# A nanobody against a MaoC-like domain

The starting design was a nanobody (VHH) modelled across the helices and neighbouring strands of a MaoC-like domain-containing protein from Pseudomonadota.

Target: MSYAAGEALPPFVIESVSPDAMKQWAVFLADPNPIHLNVEVVKAKGLGDRVINQGPINVAYMMNMLMAAFPDGRIERMESRFLDNVYGGEKAVVSGTVTAVDGDRIDCAVQLDVDGRGTVNSATATIELTR

Starting design: EVQLQESGGGLVQAGGSLRLSCAASGSISNAVILGWYRQAPGKQREVVAVILTQSGTRYVDSVKGRFTISRDNAKNTVYLQMNSLKPEDTAVYYCNVIRFSTSFISEWGKGTLVTVSS

Folding the sequences together gives this model.
């Protein structure tokens, strides 16, 4: 194990949130919510002029950081909160800290920040290291 | 790459129950979608139940209240408990795991046949 309680985890950078990934997501669930696919619907609802990322993709970014930090671990539990929208084309960064270490159990606080707008998602996670 | 193997299918009378299991060859703890899909003869594959990330569940209306999806990350297994089965539930049931790295990676099992007789 390479991290102690209080230690920052290596960040995971999304250089540009992908509208194409939003399309792929909609196909997987057969759930074509138009705010993720159609800029004109986003505008009509007063939500801006760019498509909005699906919440589970935001969580996937946070999972990617955790798996990179703990390649020999599994995510045992994760709870996330949606705080604001993430728009296509934005730069986002996942950051996190280890909040507790108890043997093979690692607790983490994780957040997804959008450049220029602050935190848009947060999570707590428990990692179980495997042997 | 993760390989998936379903089990638990078979022939069952209407009103009966089955539990499907999907064993993965590696970790599924970072899956963004864990799901069961089904394909009846002559029809397109359709979603039955999914777990979104760690906790969100979604069911097709025709199975709500009858089917329950669950997961065990330590065993790399996803389950579908199917109760109050109807002949209309007859299909091949497929397990699907979708992960995200730089792009989405979708992996399917080979399927398990469920036949519900009246």
């Amino acid at each position: 194990m390479s991290y102690a309680a209080g230690e920052a985890l290596p960040p995971f950078v999304i250089e540009s949130v992908s509208p194409d990934a939003m399309k792929q997501w909609a196909v997987f669930l057969a759930d074509p919510n138009p705010i993720h696919l159609n800029v004109e619907v986003v505008k009509a609802k007063g939500l801006g002029d760019r498509v909005i990322n699906q919440g589970p993709i935001n969580v996937a970014y946070m999972m990617n950081m955790l798996m990179a930090a703990f390649p020999d671990g599994r995510i045992e539990r994760m709870e996330s909160r949606f705080l604001d929208n993430v728009y296509g084309g934005e730069k986002a960064v996942v950051s996190g800290t280890v909040t507790a270490v108890d043997g093979d159990r690692i607790d983490c606080a994780v957040q997804l920040d959008v450049d220029g707008r602050g935190t848009v998602n947060s999570a707590t996670a428990t990692i179980e290291l495997t042997r | 790459e993760v390989q998936l193997q379903e089990s638990g299918g078979g022939l069952v009378q209407a009103g009966g129950s089955l539990r499907l299991s999907c064993a993965a060859s590696g970790s599924i703890s970072n899956a963004v979608i864990l799901g069961w899909y089904r394909q009846a003869p002559g029809k397109q594959r359709e979603v039955v139940a999914v777990i979104l990330t760690q906790s969100g569940t979604r069911y097709v209306d025709s199975v709500k209240g009858r089917f329950t999806i669950s997961r065990d990350n330590a065993k790399n297994t996803v389950y579908l408990q199917m109760n109050s089965l109807k002949p209309e539930d007859t299909a091949v049931y497929y397990c699907n795991v979708i992960r995200f790295s730089t792009s989405f990676i979708s992996e399917w099992g080979k399927g398990t046949l469920v036949t519900v007789s009246s």

The binder's CDR3 lay against a largely hydrophobic helical surface including target W25, F28, A60 and Y61. CDR1 and CDR2 shared that surface and reached strand residues such as target I75 and M78.

All structures and binding effects were computed, not measured. Numbering is sequential along each chain, without an antibody scheme, and residues belong to the binder unless labelled as the target's.

## Round 1: I33L/F104P

I33 in CDR1 touched target W25, F28 and L29, while F104 in CDR3 covered target A21, Q24, W25, F28 and I57. I33L/F104P gave a predicted gain in affinity over the start and became the current lead.

The binder shifted, leaving L33 against target F28 and L29 and P104 against target Q24, W25 and F28. N30 gained a hydrogen bond to the backbone of target G73. Proline may have stiffened CDR3 usefully, but neither substitution was tested alone.

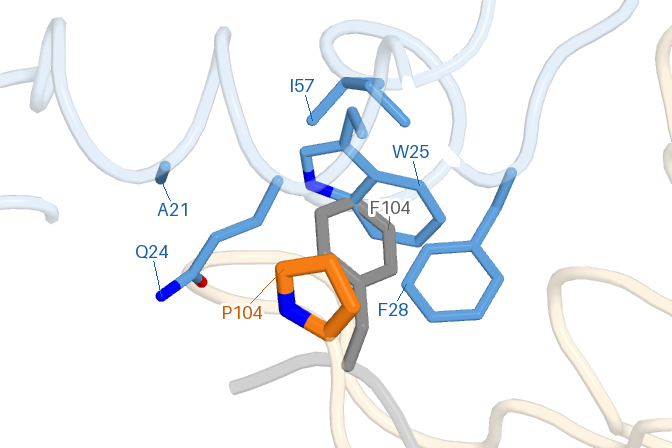
F104P beside target A21, Q24, W25, F28 and I57, with the old side chain gray, the new one orange and target residues blue. Dashes in these pictures mark polar contacts in a single prediction; the discussion ignores those that don't recur across predictions.

## Round 2: V32E/I98Q

V32 in CDR1 rested on target A60, and I98 in CDR3 on target W25 and F28. Applied to the current lead, V32E/I98Q was predicted to disfavor binding strongly and was discarded.

The variant could not be placed reliably. Burying charged or polar groups against this nonpolar surface probably cost hydration without adequate compensation.

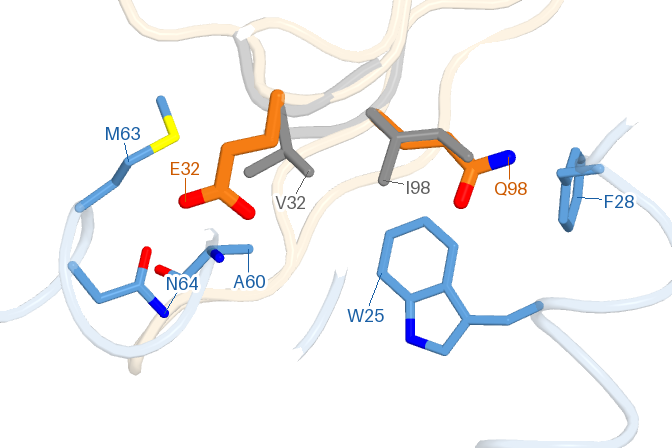
V32E/I98Q laid onto the earlier pose, with target W25, F28, A60, M63 and N64.

## Round 3: S106D

S106 in CDR3 sat against target F28. The S106D interface was predicted to bind worse, so serine stayed.

D106 made no lasting target contact. A carboxylate generally prefers water to an aromatic face, which may explain the loss.

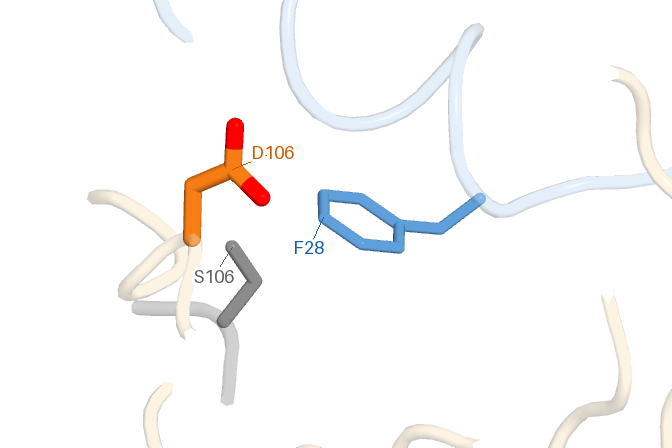
S106D beside target F28.

## Round 4: Q54A/S101N/T102S

Q54 in CDR2 touched target V59, M63 and M78. In CDR3, S101 met target A60 and Y61 and hydrogen-bonded with target W25 and N64, while T102 touched target F12 and Y61. Q54A/S101N/T102S was computed to be a probable improvement and became the current lead.

A54 lay against target V59, M78, E79 and S80, whereas N101 and S102 only grazed the target. The small alanine may have let CDR2 settle along the strand, although its contribution was not isolated.

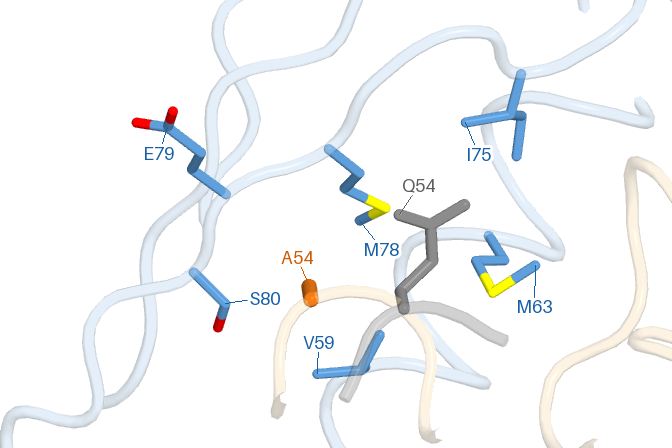
Q54A among target V59, M63, M78, E79 and S80.

## Round 5: S103F

S103 in CDR3 hydrogen-bonded to target Q24. Built from the current lead, S103F was predicted to be neither stronger nor weaker and was not kept.

F103 leaned on target A21 and Q24. The added nonpolar contact may have roughly repaid the lost hydrogen bond.

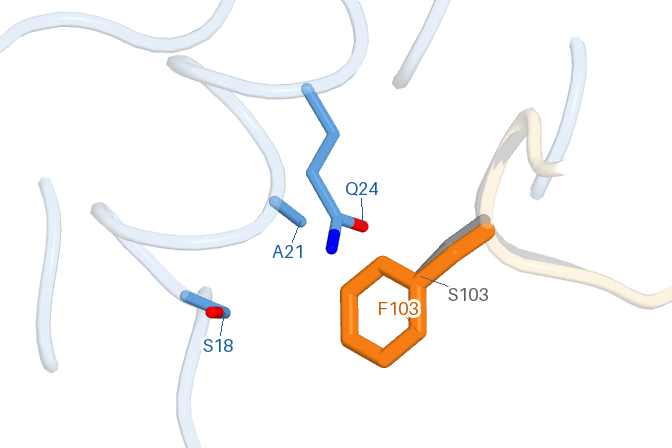
S103F near target S18, A21 and Q24.

## Round 6: L33M/R58T/F100Y

L33 touched target F28, R58 in CDR2 met target A30, and F100 in CDR3 lay on target M63, N64 and M67. Set against the current lead, L33M/R58T/F100Y was a weaker binder in the prediction and was dropped.

In a shifted pose, M33 met target L29, T58 lost steady contact, and Y100 lay on target W25, A60 and Y61. N30 and framework Y37 lost their hydrogen bonds to the target backbone, which perhaps outweighed new ones from S29 and A54.

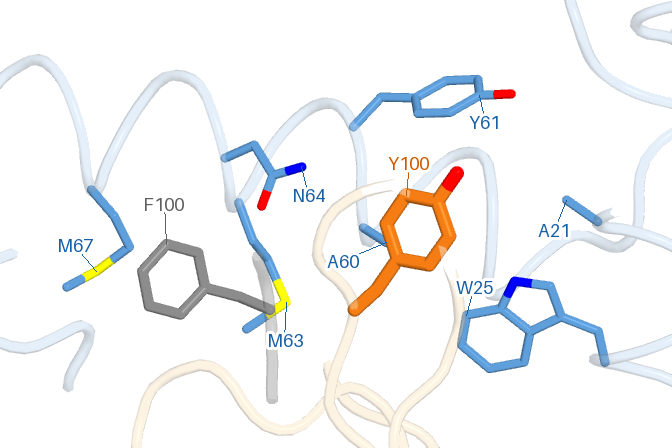
F100Y with target W25, A60, Y61, M63, N64 and M67.

## Round 7: L33F/V50I/T53S

L33 rested on target F28. In CDR2, V50 brushed target F28 and A30, and T53 touched target M63 and M78. L33F/V50I/T53S gave a large predicted loss in affinity and was set aside.

No dependable pose emerged. Crowding near target F28 and removal of the T53 methyl group were both plausible causes.

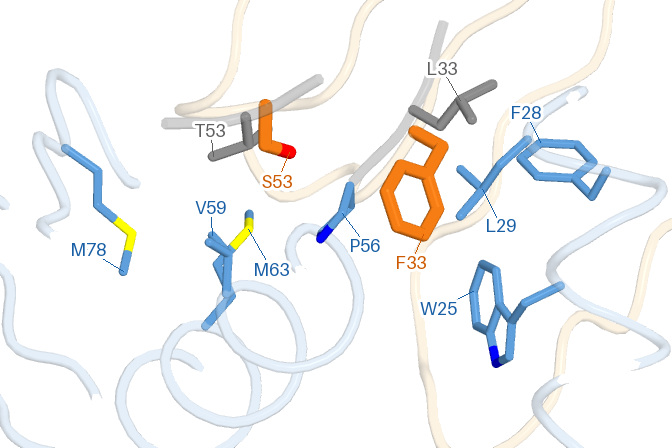
L33F and T53S with target W25, F28, L29, V59, M63 and M78.

## Round 8: L52V

L52 in CDR2 bridged target L29 and P56. L52V was predicted to disfavor binding, and leucine was retained.

V52 reached only target P56, and S103 lost its hydrogen bond to target Q24. Valine was probably too short to span this hydrophobic patch.

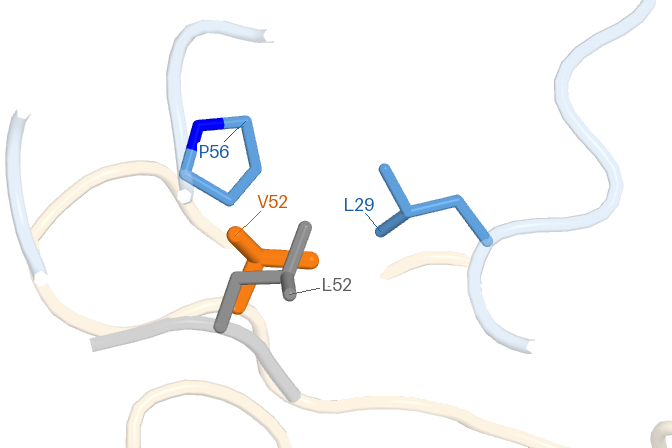
L52V with target L29 and P56.

## Round 9: N30L/L52F/N96L

N30 in CDR1 touched target M67 and hydrogen-bonded to the backbone of target G73 and I75. L52 met target L29 and P56, and N96 in CDR3 skimmed target F28. The N30L/L52F/N96L interface was predicted to bind far worse, leaving the current lead unchanged.

Its placement was uncertain. Leucine cannot reproduce asparagine's side-chain hydrogen bonds, a likely cost at position 30, though the other substitutions may also have hurt.

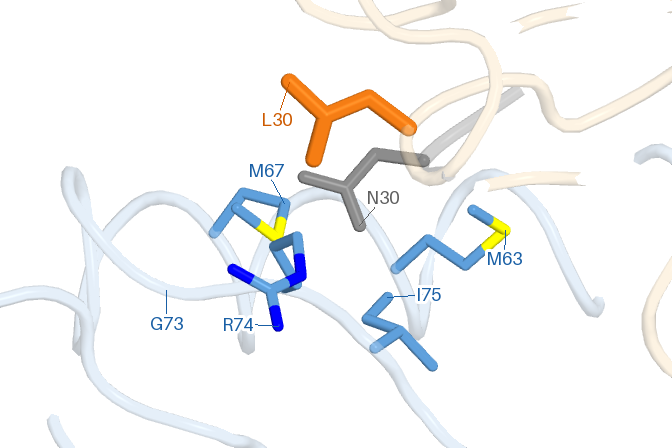
N30L laid onto the earlier pose, near target M67, G73, R74 and I75.

## Round 10: T53S/A54D/S102G

T53 touched target M63 and M78, A54 met target V59, M78, E79 and S80, and S102 grazed target W25. T53S/A54D/S102G was computed to be a probable severe impairment and was rejected.

S53 kept only target M63, while D54 scarcely reached target M78 and G102 brushed target N64. Trimming one side chain and charging its neighbour probably loosened CDR2 from the strand, and glycine may have made CDR3 more mobile.

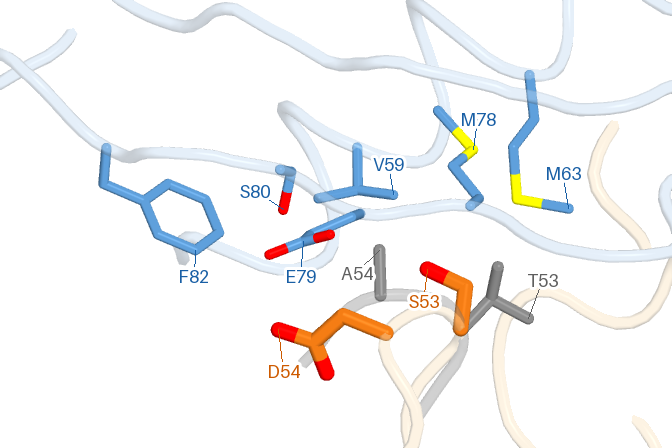
T53S and A54D among target V59, M63, M78, E79 and S80.

## Round 11: S29F

S29 in CDR1 lay against target R74. Built from the current lead, S29F was predicted to be the stronger binder and replaced it.

F29 itself had no stable target contact, so direct packing did not explain the gain. The effect may have been indirect: V32 gained target P56, and L33 and L52 gained target W25, although other contacts lapsed, including that of L33 with target F28.

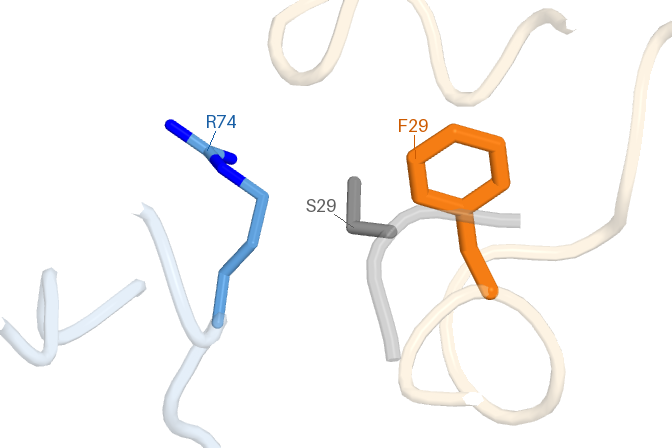
S29F beside target R74.

## Round 12: R58T/N96I

R58 now lightly touched target L29, and N96 skimmed target F28. Compared with the current lead, R58T/N96I was a weaker predicted binder and was not adopted.

Neither new residue held a target contact. N30 and framework N73 lost hydrogen bonds to the backbone of target G73 and E76, respectively, suggesting that peripheral changes disturbed the fit elsewhere.

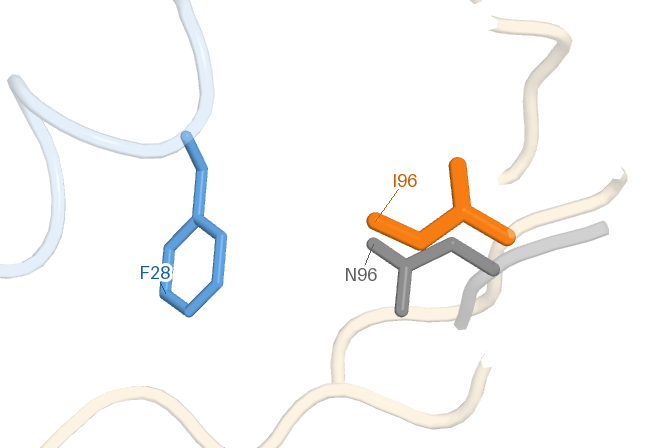
N96I beside target F28.

## Round 13: V32R

V32 nestled among target W25, P56, A60 and M63. V32R brought a predicted loss in affinity, so valine stayed.

R32 gained a hydrogen bond to target N64 but lost target P56, and L52, T53 and A54 each gave up some contact. The new bond apparently could not pay for placing a long, charged side chain in a nonpolar site.

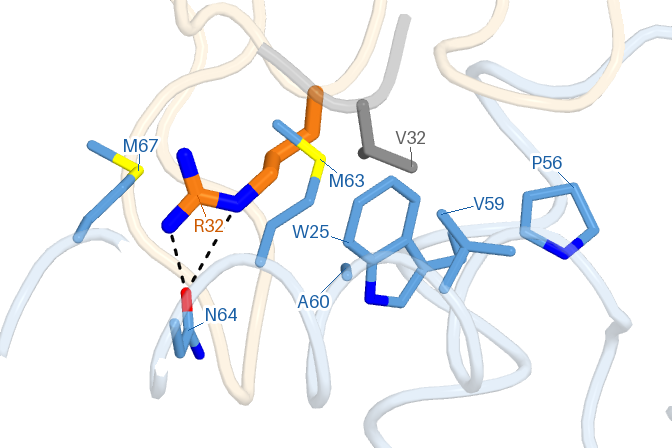
V32R among target W25, P56, A60, M63 and N64.

## Round 14: N30R/L33T/T53N

N30 touched target M67 and held the backbone of target G73 and I75. L33 met target W25, and T53 lay on target V59, M63 and M78. N30R/L33T/T53N was predicted to disfavor binding heavily and was discarded.

No trustworthy arrangement was found. Arginine may have fitted the backbone site poorly, while the other substitutions brought greater polarity to hydrophobic contacts.

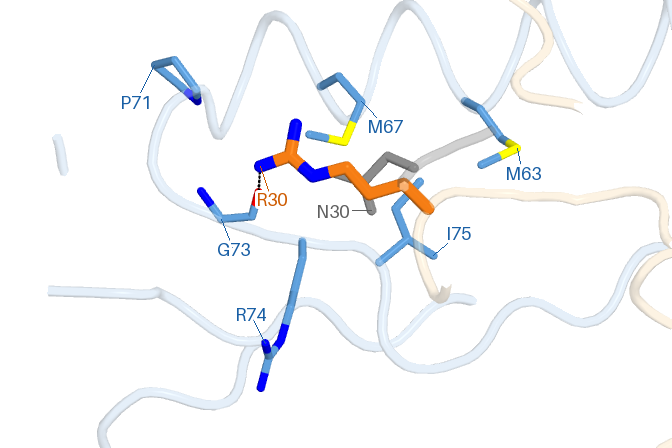
N30R near target M67, G73, R74 and I75.

## Round 15: N101T/S102Y/P104H

N101 and S102 made glancing contact with target N64 and A21, respectively, while P104 sat against target A21, Q24, W25 and F28. The N101T/S102Y/P104H interface was predicted to bind far worse, and the variant was dropped.

The binder moved. T101 touched target A60 and hydrogen-bonded to target N64, but Y102 and H104 found no steady partner. Losing proline's fit against the helix was a plausible cause, though not an isolated one.

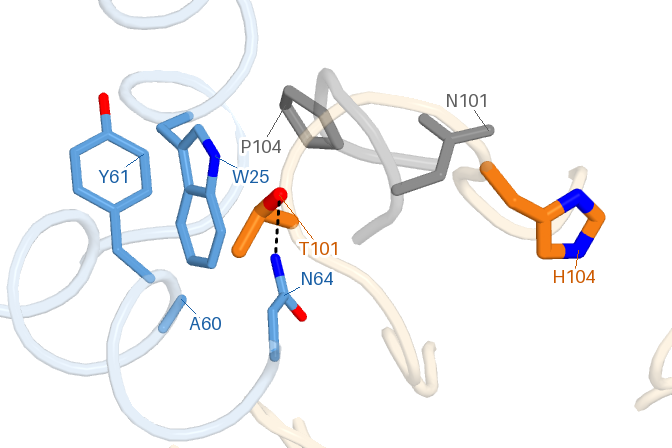
N101T and P104H with target W25, A60, Y61 and N64, the old binder laid onto the new pose.

## The final design

The best design came from round 11 and carried S29F/I33L/Q54A/S101N/T102S/F104P. It was predicted to bind far better than the start, with a confidently modelled interface.

Final design: EVQLQESGGGLVQAGGSLRLSCAASGSIFNAVLLGWYRQAPGKQREVVAVILTASGTRYVDSVKGRFTISRDNAKNTVYLQMNSLKPEDTAVYYCNVIRFNSSPISEWGKGTLVTVSS

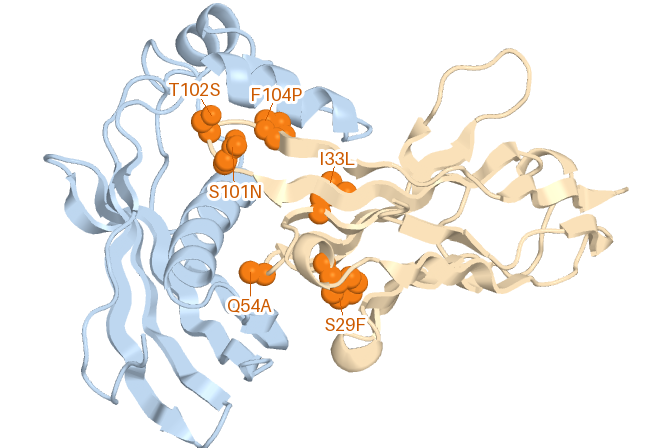
The whole final complex, with the target pale blue, the binder pale orange and side chains that differ from the start as orange spheres.

## What this target wants

The predictions favored nonpolar cover for the helical surface around target W25, F28, P56 and A60. It came from a compact valine at 32, leucine's reach at 52, aliphatic L33 and I98, aromatic F100 and proline at 104. Single substitutions supported V32, L52 and the small, neutral S106, whereas evidence for the others came from combined changes.

Along the strands, the favored designs placed small, uncharged T53 and A54 against target M78 and used N30 and N73 to hydrogen-bond to the target backbone, as Y37 did at target F28. Phenylalanine at 29 was favored without a steady contact of its own.

The predictions argued against charge at 32 or 106 and shortening at 52. Less directly, they also argued against charge at 54, greater polarity at 33, 53 or 98, and replacement of N30 or P104.